The starting design is an antibody Fv that lies across a surface of loops and strands on a DUF427 domain-containing protein from Pseudomonas knackmussii. Nothing here has been measured: the structures and all effects on binding are a model's predictions.

Target sequence: MNTPAHEHPIQIKTHSGRVDVHYDGELIASTQDALVLQEANYPPVFYIPERDTRPGYFVRSPHHTFCPFKGEASYYNLVHEGRVSENAAWTYEAPKASVAMIRGHIAFYPEQVRIHAED

Starting design: VH: EVQLVESGGGLVQPGGSLRLSCAASGFSILLYNIHWVRQAPGKGLEWVASITVLLGDTYYADSVKGRFTISADTSKNTAYLQMNSLRAEDTAVYYCARFAYKPPFHQLTYWGQGTLVTVSS VL: DIQMTQSPSSLSASVGDRVTITCRASQSINSFLAWYQQKPGKAPKLLIYSASSLQSGVPSRFSGSRSGTDFTLTISSLQPEDFATYYCQQYLSPPLTFGQGTKVEIK

In silico complex, binder last:
């Protein structure tokens, strides 16, 4: 079932500058070490080191998805003062070798958070 | 509400220039790819150009390479198509679009209403 | 460049008919294929993404399938509002080429 890499290109680059993520007005992540993942012609996605996320806003979801190219994604709900956004963030705990760099990083649905990036 | 609004179309002579704008609201263009697609009268859709706004990478159809430049200004949440050395075959309705073909991008594909560019003497 | 060969270029059908439109990619695009509907004077509307996934809000009479580099859009029971032009598009890599279009007309 695997497509050759040139038929499903994935590139990962480091982002130069600060990336901040806000949820419901709260700063929930801030990093100088974000990765940017570009998959095929999809919009690029920030991957934020888990160590740079703030605890208390992330609740593990039972939801999982599988990508043949990245592996199994685990999801978080985002929560703040009674507001819940289901499956608003994801992570690959055991990513496939070709994208091993995203291990230990969290990505966010861009419509569920506010992302500000310096460059 | 997500919207894309094109502007800057009009009548121009061959060899002339126009700059199209695609003003976005309801989302940040930084996090998306922006595309220009054109449709000549009575013809099909033709992809023209794309930009990965975050990365600044640009892509062009062969028919417009060297003549058209796509760009974006995140402070204005607007993408642009600079069209130089216009030819009669560039006559078309020009759409800007945001494509999102996979979760997490379920607010998915939006097209503007289009702006007409007519290249004629 | 990846060429998308769409057929037929037009067809006539009656309300209730099963309609099938095909696209062939000149090389593998995996499932990076979208189907659009366009009515006169309007911007295109996404129907199907990832070859077979139905866009939210699109009626279930629309479906997409893939066999290798051959892709099919099916309308199981044509409705009056389905008379339009349909386009496939590959989006694996630029150029993001469209098929030539299929005009579906009332018989």
């Amino acid at each position: 079932m695997n497509t050759p890499a040139h038929e499903h290109p994935i590139q990962i680059k480091t982002h130069s500058g600060r990336v901040d993520v806000h949820y419901d007005g709260e700063l929930i992540a801030s990093t100088q070490d974000a990765l940017v993942l570009q998959e095929a012609n999809y919009p690029p996605v920030f991957y934020i080191p888990e160590r740079d996320t703030r605890p208390g806003y992330f609740v593990r979801s039972p939801h999982h998805t599988f990508c043949p190219f990245k592996g199994e994604a685990s999801y978080y709900n985002l929560v703040h003062e009674g507001r819940v956004s289901e499956n608003a963030a994801w992570t690959y705990e055991a990513p496939k070798a070709s994208v091993a760099m995203i291990r230990g990083h969290i990505a966010f649905y861009p419509e569920q958070v506010r992302i500000h990036a310096e460059d | 509400e997500v919207q894309l609004v094109e502007s800057g179309g009009g009548l121009v002579q061959p060899g002339g220039s126009l700059r199209l704008s695609c003003a976005a609201s309801g989302f940040s263009i930084l996090l998306y790819n922006i595309h220009w697609v054109r449709q000549a009268p009575g013809k099909g859709l033709e992809w023209v150009a794309s930009i990965t706004v975050l990365l600044g990478d640009t892509y062009y159809a062969d028919s417009v390479k060297g003549r058209f430049t796509i760009s974006a200004d995140t402070s204005k949440n607007t993408a642009y198509l600079q069209m130089n050395s216009l030819r009669a075959e560039d006559t078309a309705v020009y759409y800007c679009a945001r494509f999102a073909y996979k979760p997490p991008f379920h607010q998915l594909t939006y097209w503007g209403q289009g702006t007409l560019v007519t290249v004629s003497s | 460049d990846i060429q998308m060969t769409q057929s037929p270029s037009s067809l006539s059908a009656s309300v209730g008919d099963r309609v099938t439109i095909t696209c062939r990619a000149s090389q593998s695009i995996n499932s990076f294929l979208a189907w659009y509907q366009q009515k006169p004077g309007k911007a295109p509307k996404l129907l199907i993404y990832s070859a077979s996934s139905l866009q939210s809000g699109v009626p279930s009479r629309f479906s997409g399938s893939r066999s290798g580099t051959d892709f099919t859009l099916t309308i199981s029971s044509l409705q009056p509002e389905d008379f339009a032009t349909y386009y496939c598009q590959q989006y694996l890599s630029p150029p993001l080429t469209f098929g030539q279009g299929t005009k579906v007309e009332i018989k």

Antibody residues carry H: or L: for the heavy or light chain, target residues have no prefix, and numbering is sequential along each chain. In CDR-H1, H:L31 rests against F46, P110 and I115, while H:Y32 hydrogen-bonds to E111 and H:N33 to the backbone of N41. H:L54 and H:L55 of CDR-H2 cover V36 and P44. CDR-H3 sets H:Y101 and H:K102 against Y42, and H:P104 against W90 and Y109. In the light chain, L:F32 meets H8, A40 and Y42, and L:L96 touches N41. Each trial modifies the parent sequence, meaning the best design so far, and is compared with it.

Trial 1 combines H:K102G, H:H106R and L:N30V, and is computed to be strongly unfavorable. It removes the lysine lying against Y42 and the asparagine that hydrogen-bonds to T3, while the histidine has no steady partner to lose. The variant cannot be placed reliably on the target, so there are no new contacts to read and no single replacement to blame. The starting design remains the parent sequence.

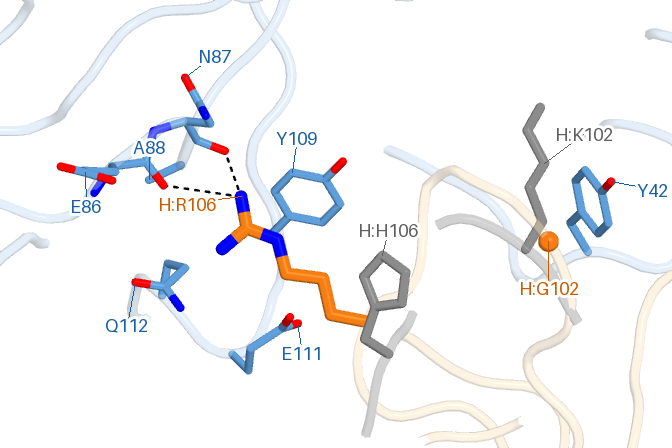
H:H106R and H:K102G near Y42, Y109 and E111, with old side chains in gray, new ones in orange and target residues in blue. In every panel, a dashed line is a polar contact in that particular model; the text follows the consensus of the predictions, so the two can differ.

Trial 2 pairs H:A100D with H:H106R, and the result is computed to be favorable. The aspartate reaches P43, where the alanine has no lasting contact, but the arginine finds no steady partner. Elsewhere H:Y32 gains P43, H:F105 meets E111 and L:L92 forms a backbone hydrogen bond with N41, although the bond to T3 is lost. A better seating of the N41 to P43 loop may explain the gain, which belongs to the pair. Both replacements are carried forward.

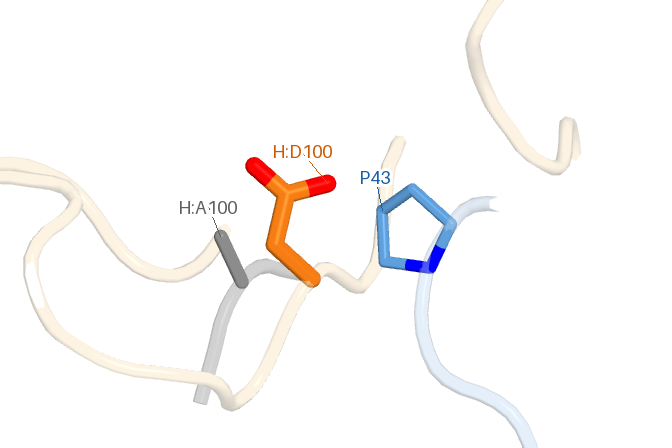
H:A100D beside target residue P43.

In trial 3, H:L54I, H:P104M and L:S28R together are computed to be about neutral. The isoleucine keeps P44 and F46 while trading V36 for H15, and the methionine lies against Y109 as the proline does. The arginine turns a hydrogen bond with E7 into a salt bridge, and H:D57 pairs with K13. These new charge pairs bring no evident net benefit, and the parent sequence stays.

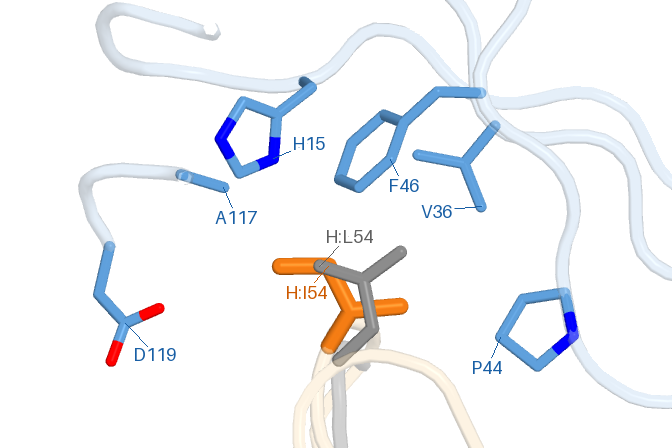
H:L54I among target residues H15, V36, P44 and F46.

Trial 4 makes H:L30Y, H:L31A and H:L55G, a set computed to be very unfavorable. In the parent sequence, H:L30 touches A117, H:L31 covers F46 and I115, and H:L55 grazes V36 and Q38. No trustworthy pose emerges for the variant. Stripping hydrophobic cover from these strands is a plausible cause, though the bulkier tyrosine could also contribute, and the set is dropped.

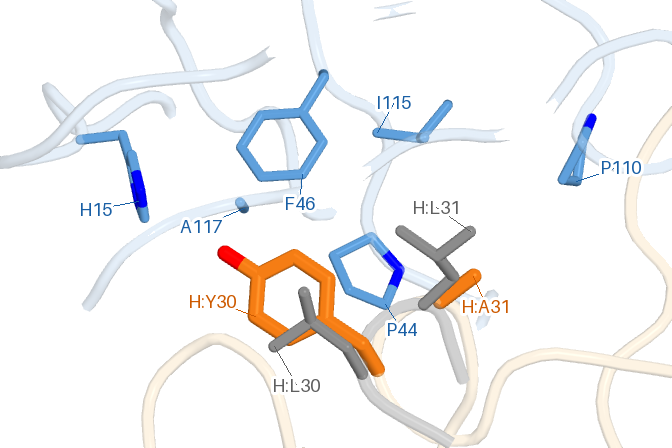
H:L31A and H:L30Y near F46, I115 and A117, with the variant laid onto the earlier design's pose.

Trial 5, with H:L55T, L:F32R and L:L96K, is also computed to be strongly unfavorable. Both leucines make only light contact, but L:F32 fits against H8, A40 and Y42. Putting positive charges in place of nonpolar groups around this loop probably carries a desolvation cost. The variant's placement is too uncertain to confirm that, and nothing is kept.

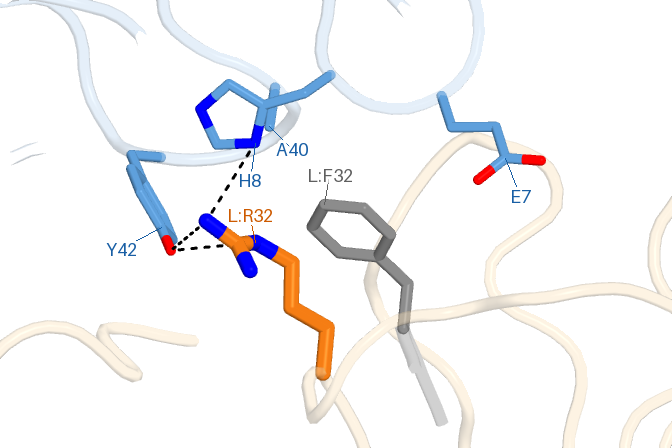
L:F32R with target residues E7, H8, A40 and Y42.

Trial 6 introduces H:S28T, H:K102Q and L:N30Y, and is computed to be favorable. The lysine touches Y42 and forms a salt bridge with E39, but also sits close to the like charge of K70. The neutral glutamine lies against Y109 instead. Where L:N30 only brushes T3 and E7, the tyrosine reaches P68 and F69 and hydrogen-bonds to the backbone of M1. H:28 has no steady contact with either side chain.

The pose shifts, giving H:R106 a salt bridge with E111, while H:L31 leaves F46 and I115 and H:D100 largely leaves P43. Relief of repulsion and new aromatic packing are both reasonable explanations, and the trial does not separate them. All three replacements join the parent sequence.

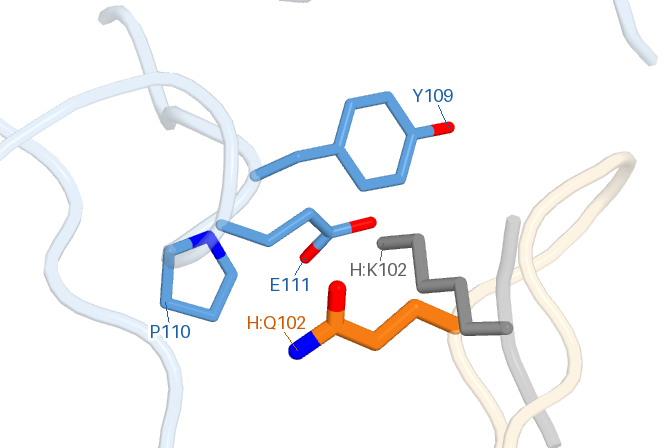
H:K102Q near Y109, P110 and E111, with the old binder laid onto the new pose.

For trial 7, the combination of H:L55G and H:R106L is computed to be highly unfavorable. The glycine gives up V36 and Q38, and the new leucine keeps neither the arginine's contact with Y109 nor its salt bridge. H:R98 pairs with E111 instead, but H:D100 also comes close to that carboxylate. Lost packing and charge repulsion may both matter, and the parent sequence stands.

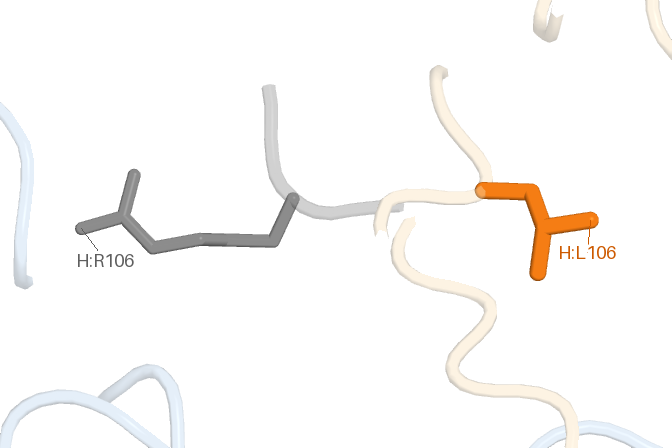
H:R106L, with the old binder laid onto the new pose and no target residue near enough to draw.

Trial 8 brings H:D100I, H:F105I and L:Y91P, which are computed to be unfavorable by a wide margin. H:F105 lies against Y75 and Y109, whereas isoleucine only skims Y109, and H:100 loses its faint touch on P43. L:Y91 holds Y42 through both packing and a backbone hydrogen bond, and proline leaves just a glancing contact with N41 and Y42. The pose moves, perhaps because the aromatic rings help to seat it. The variant is set aside.

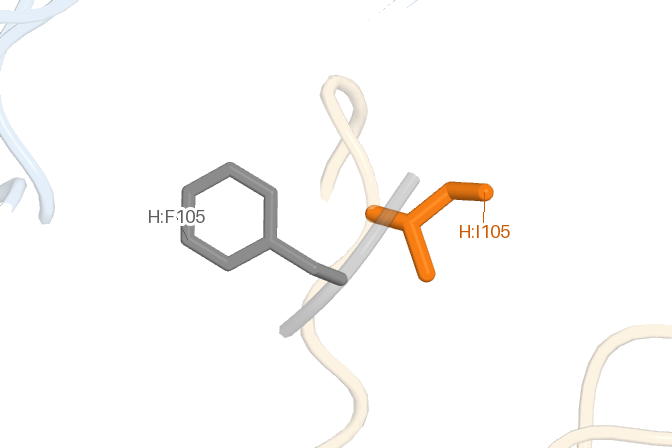
H:F105I, with the old binder superimposed on the new pose and no target residue within drawing range.

In trial 9, H:Y101M, H:R106Y and L:S93G are computed to be unfavorable. Methionine still reaches Y42, but the tyrosine at H:106 engages neither Y109 nor E111, and the glycine loses the serine's hydrogen bond to the E7 backbone. As in trial 7, H:R98 and H:D100 both approach E111. This recurrence suggests that arginine suits H:106 in this pose, though neither trial isolates it. The parent sequence is unchanged.

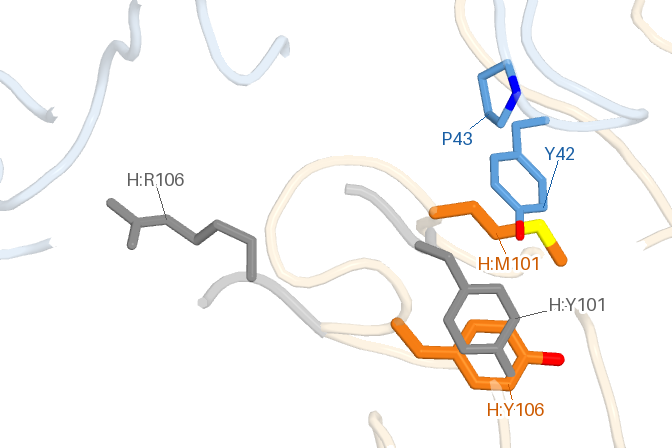
H:R106Y and H:Y101M with Y42 and P43, the old binder laid onto the new pose.

Trial 10 is the single replacement H:T52L, computed to be unfavorable. This CDR-H2 threonine hydrogen-bonds to Q38 and nestles against P44. Leucine touches Q38 but has no hydroxyl to bond with it, and loses P44. The site appears to prefer a small polar side chain, and threonine stays.

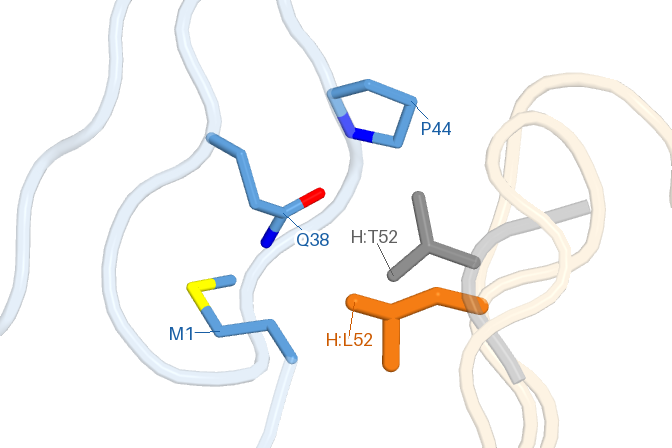
H:T52L with target residues M1, Q38 and P44.

H:Y32L, alone in trial 11, is likewise computed to be unfavorable. The tyrosine spans P43 and P110, while leucine scarcely reaches P43. Aromatic faces stack well against proline rings, which probably explains the preference. H:L31 regains F46 and I115 without making up the difference, so the tyrosine is retained.

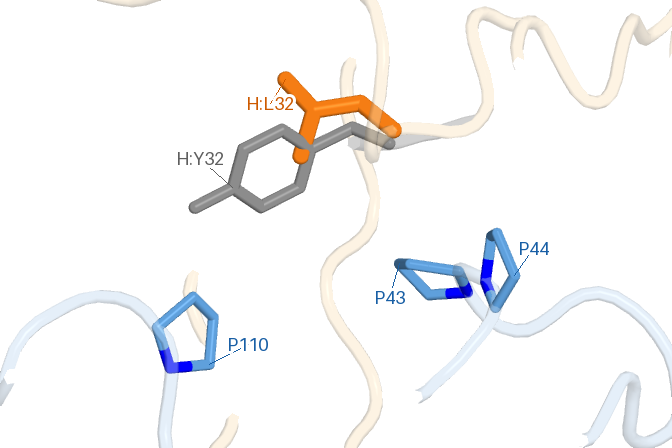
H:Y32L beside P43, P44 and P110.

Trial 12 makes only H:Q102G, and this is computed to be favorable. Glycine gives up the glutamine's contact with Y109 and merely brushes Y42, but neighboring H:P103 now settles against F66 and C67. H:L31 also gains P110, while H:P104 leaves T65. The benefit seems to come from letting CDR-H3 reseat itself, and the glycine is carried forward. The same residue is part of trial 1, so the loss there may reflect L:N30V or the different sequence background.

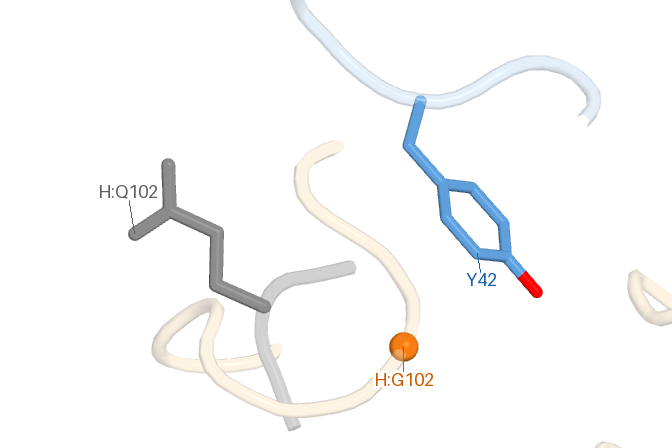
H:Q102G near Y42, with the old binder laid onto the new pose.

Trial 13 couples H:G102W with L:L96G and is computed to be strongly unfavorable. The tryptophan reaches P43, V45, Y109 and P110, far more than glycine does, but H:L31 loses P110, H:Y32 loses P43 and H:P103 loses F66. Meanwhile L:96 lets go of N41. The large ring may displace its neighbors, although the missing leucine could matter as much. Neither replacement is kept.

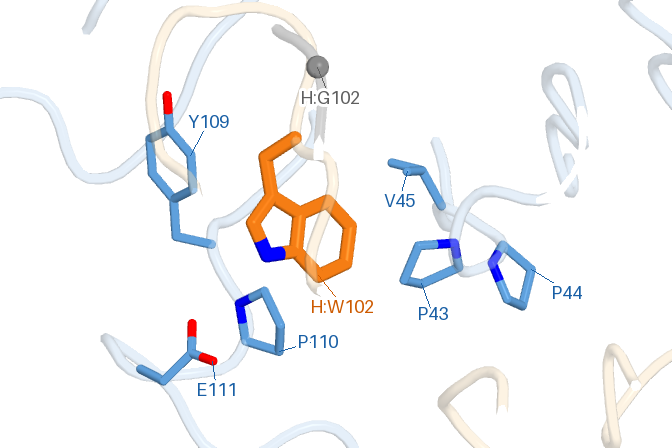
H:G102W among P43, V45, Y109 and P110, with the old binder laid onto the new pose.

With H:N33Y and H:Y101I, trial 14 is computed to be unfavorable. The asparagine hydrogen-bonds to the backbone of N41 and Y42, whereas the tyrosine rests against them and Q38 without those bonds. Isoleucine retains little of the contact between H:Y101 and Y42, and H:T52 slips off P44. The added bulk apparently cannot replace the more specific hold on this loop, and the parent sequence stays.

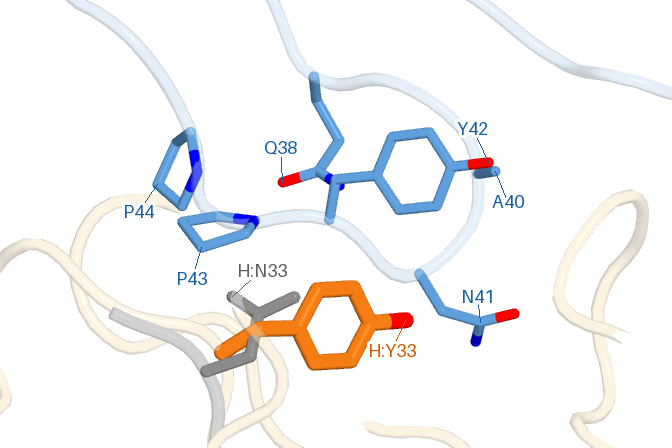
H:N33Y with Q38, N41, Y42 and P44.

The best design overall is that of trial 12, computed to be far more favorable than the start. It carries H:S28T, H:A100D, H:K102G, H:H106R and L:N30Y, and its interface is predicted with confidence.

Final design: VH: EVQLVESGGGLVQPGGSLRLSCAASGFTILLYNIHWVRQAPGKGLEWVASITVLLGDTYYADSVKGRFTISADTSKNTAYLQMNSLRAEDTAVYYCARFDYGPPFRQLTYWGQGTLVTVSS VL: DIQMTQSPSSLSASVGDRVTITCRASQSIYSFLAWYQQKPGKAPKLLIYSASSLQSGVPSRFSGSRSGTDFTLTISSLQPEDFATYYCQQYLSPPLTFGQGTKVEIK

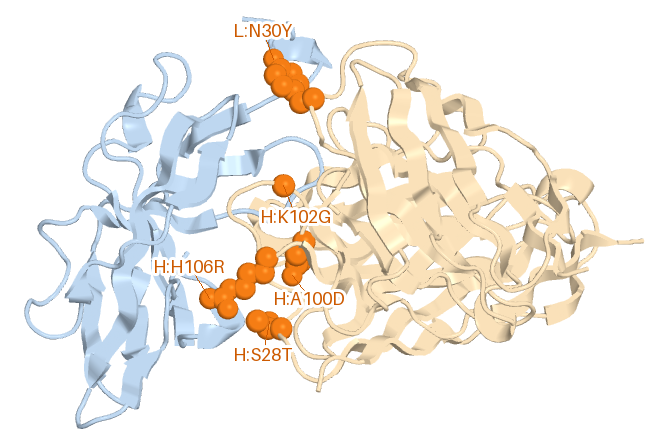
The whole final complex, with the target in pale blue, the binder in pale orange and side chains that differ from the start as orange spheres.

The predictions favor a binder that surrounds the target loop from N41 to P44 with aromatic rings and well-placed hydrogen bonds. H:Y101, H:F105, L:F32 and L:Y91 gather around Y42, H:Y32 bridges P43 and P110, and the small polar H:N33 and H:T52 bond to the loop backbone and Q38, respectively. Around this center, the favored design keeps leucines at H:31, H:54, H:55 and L:96, a tyrosine at L:30 against P68 and F69, and an arginine at H:106 facing E111. Glycine at H:102 appears to let H:P103 reach F66 and C67.

The clearest support is for H:Y32, H:T52 and H:G102, each tested by a single replacement; the other preferences rest on contacts and combined changes. On that more tentative basis, the predictions argue against trimming the interface leucines, exchanging aromatic rings for aliphatic side chains, crowding H:33 or H:102, and putting positive charges at L:32 and L:96.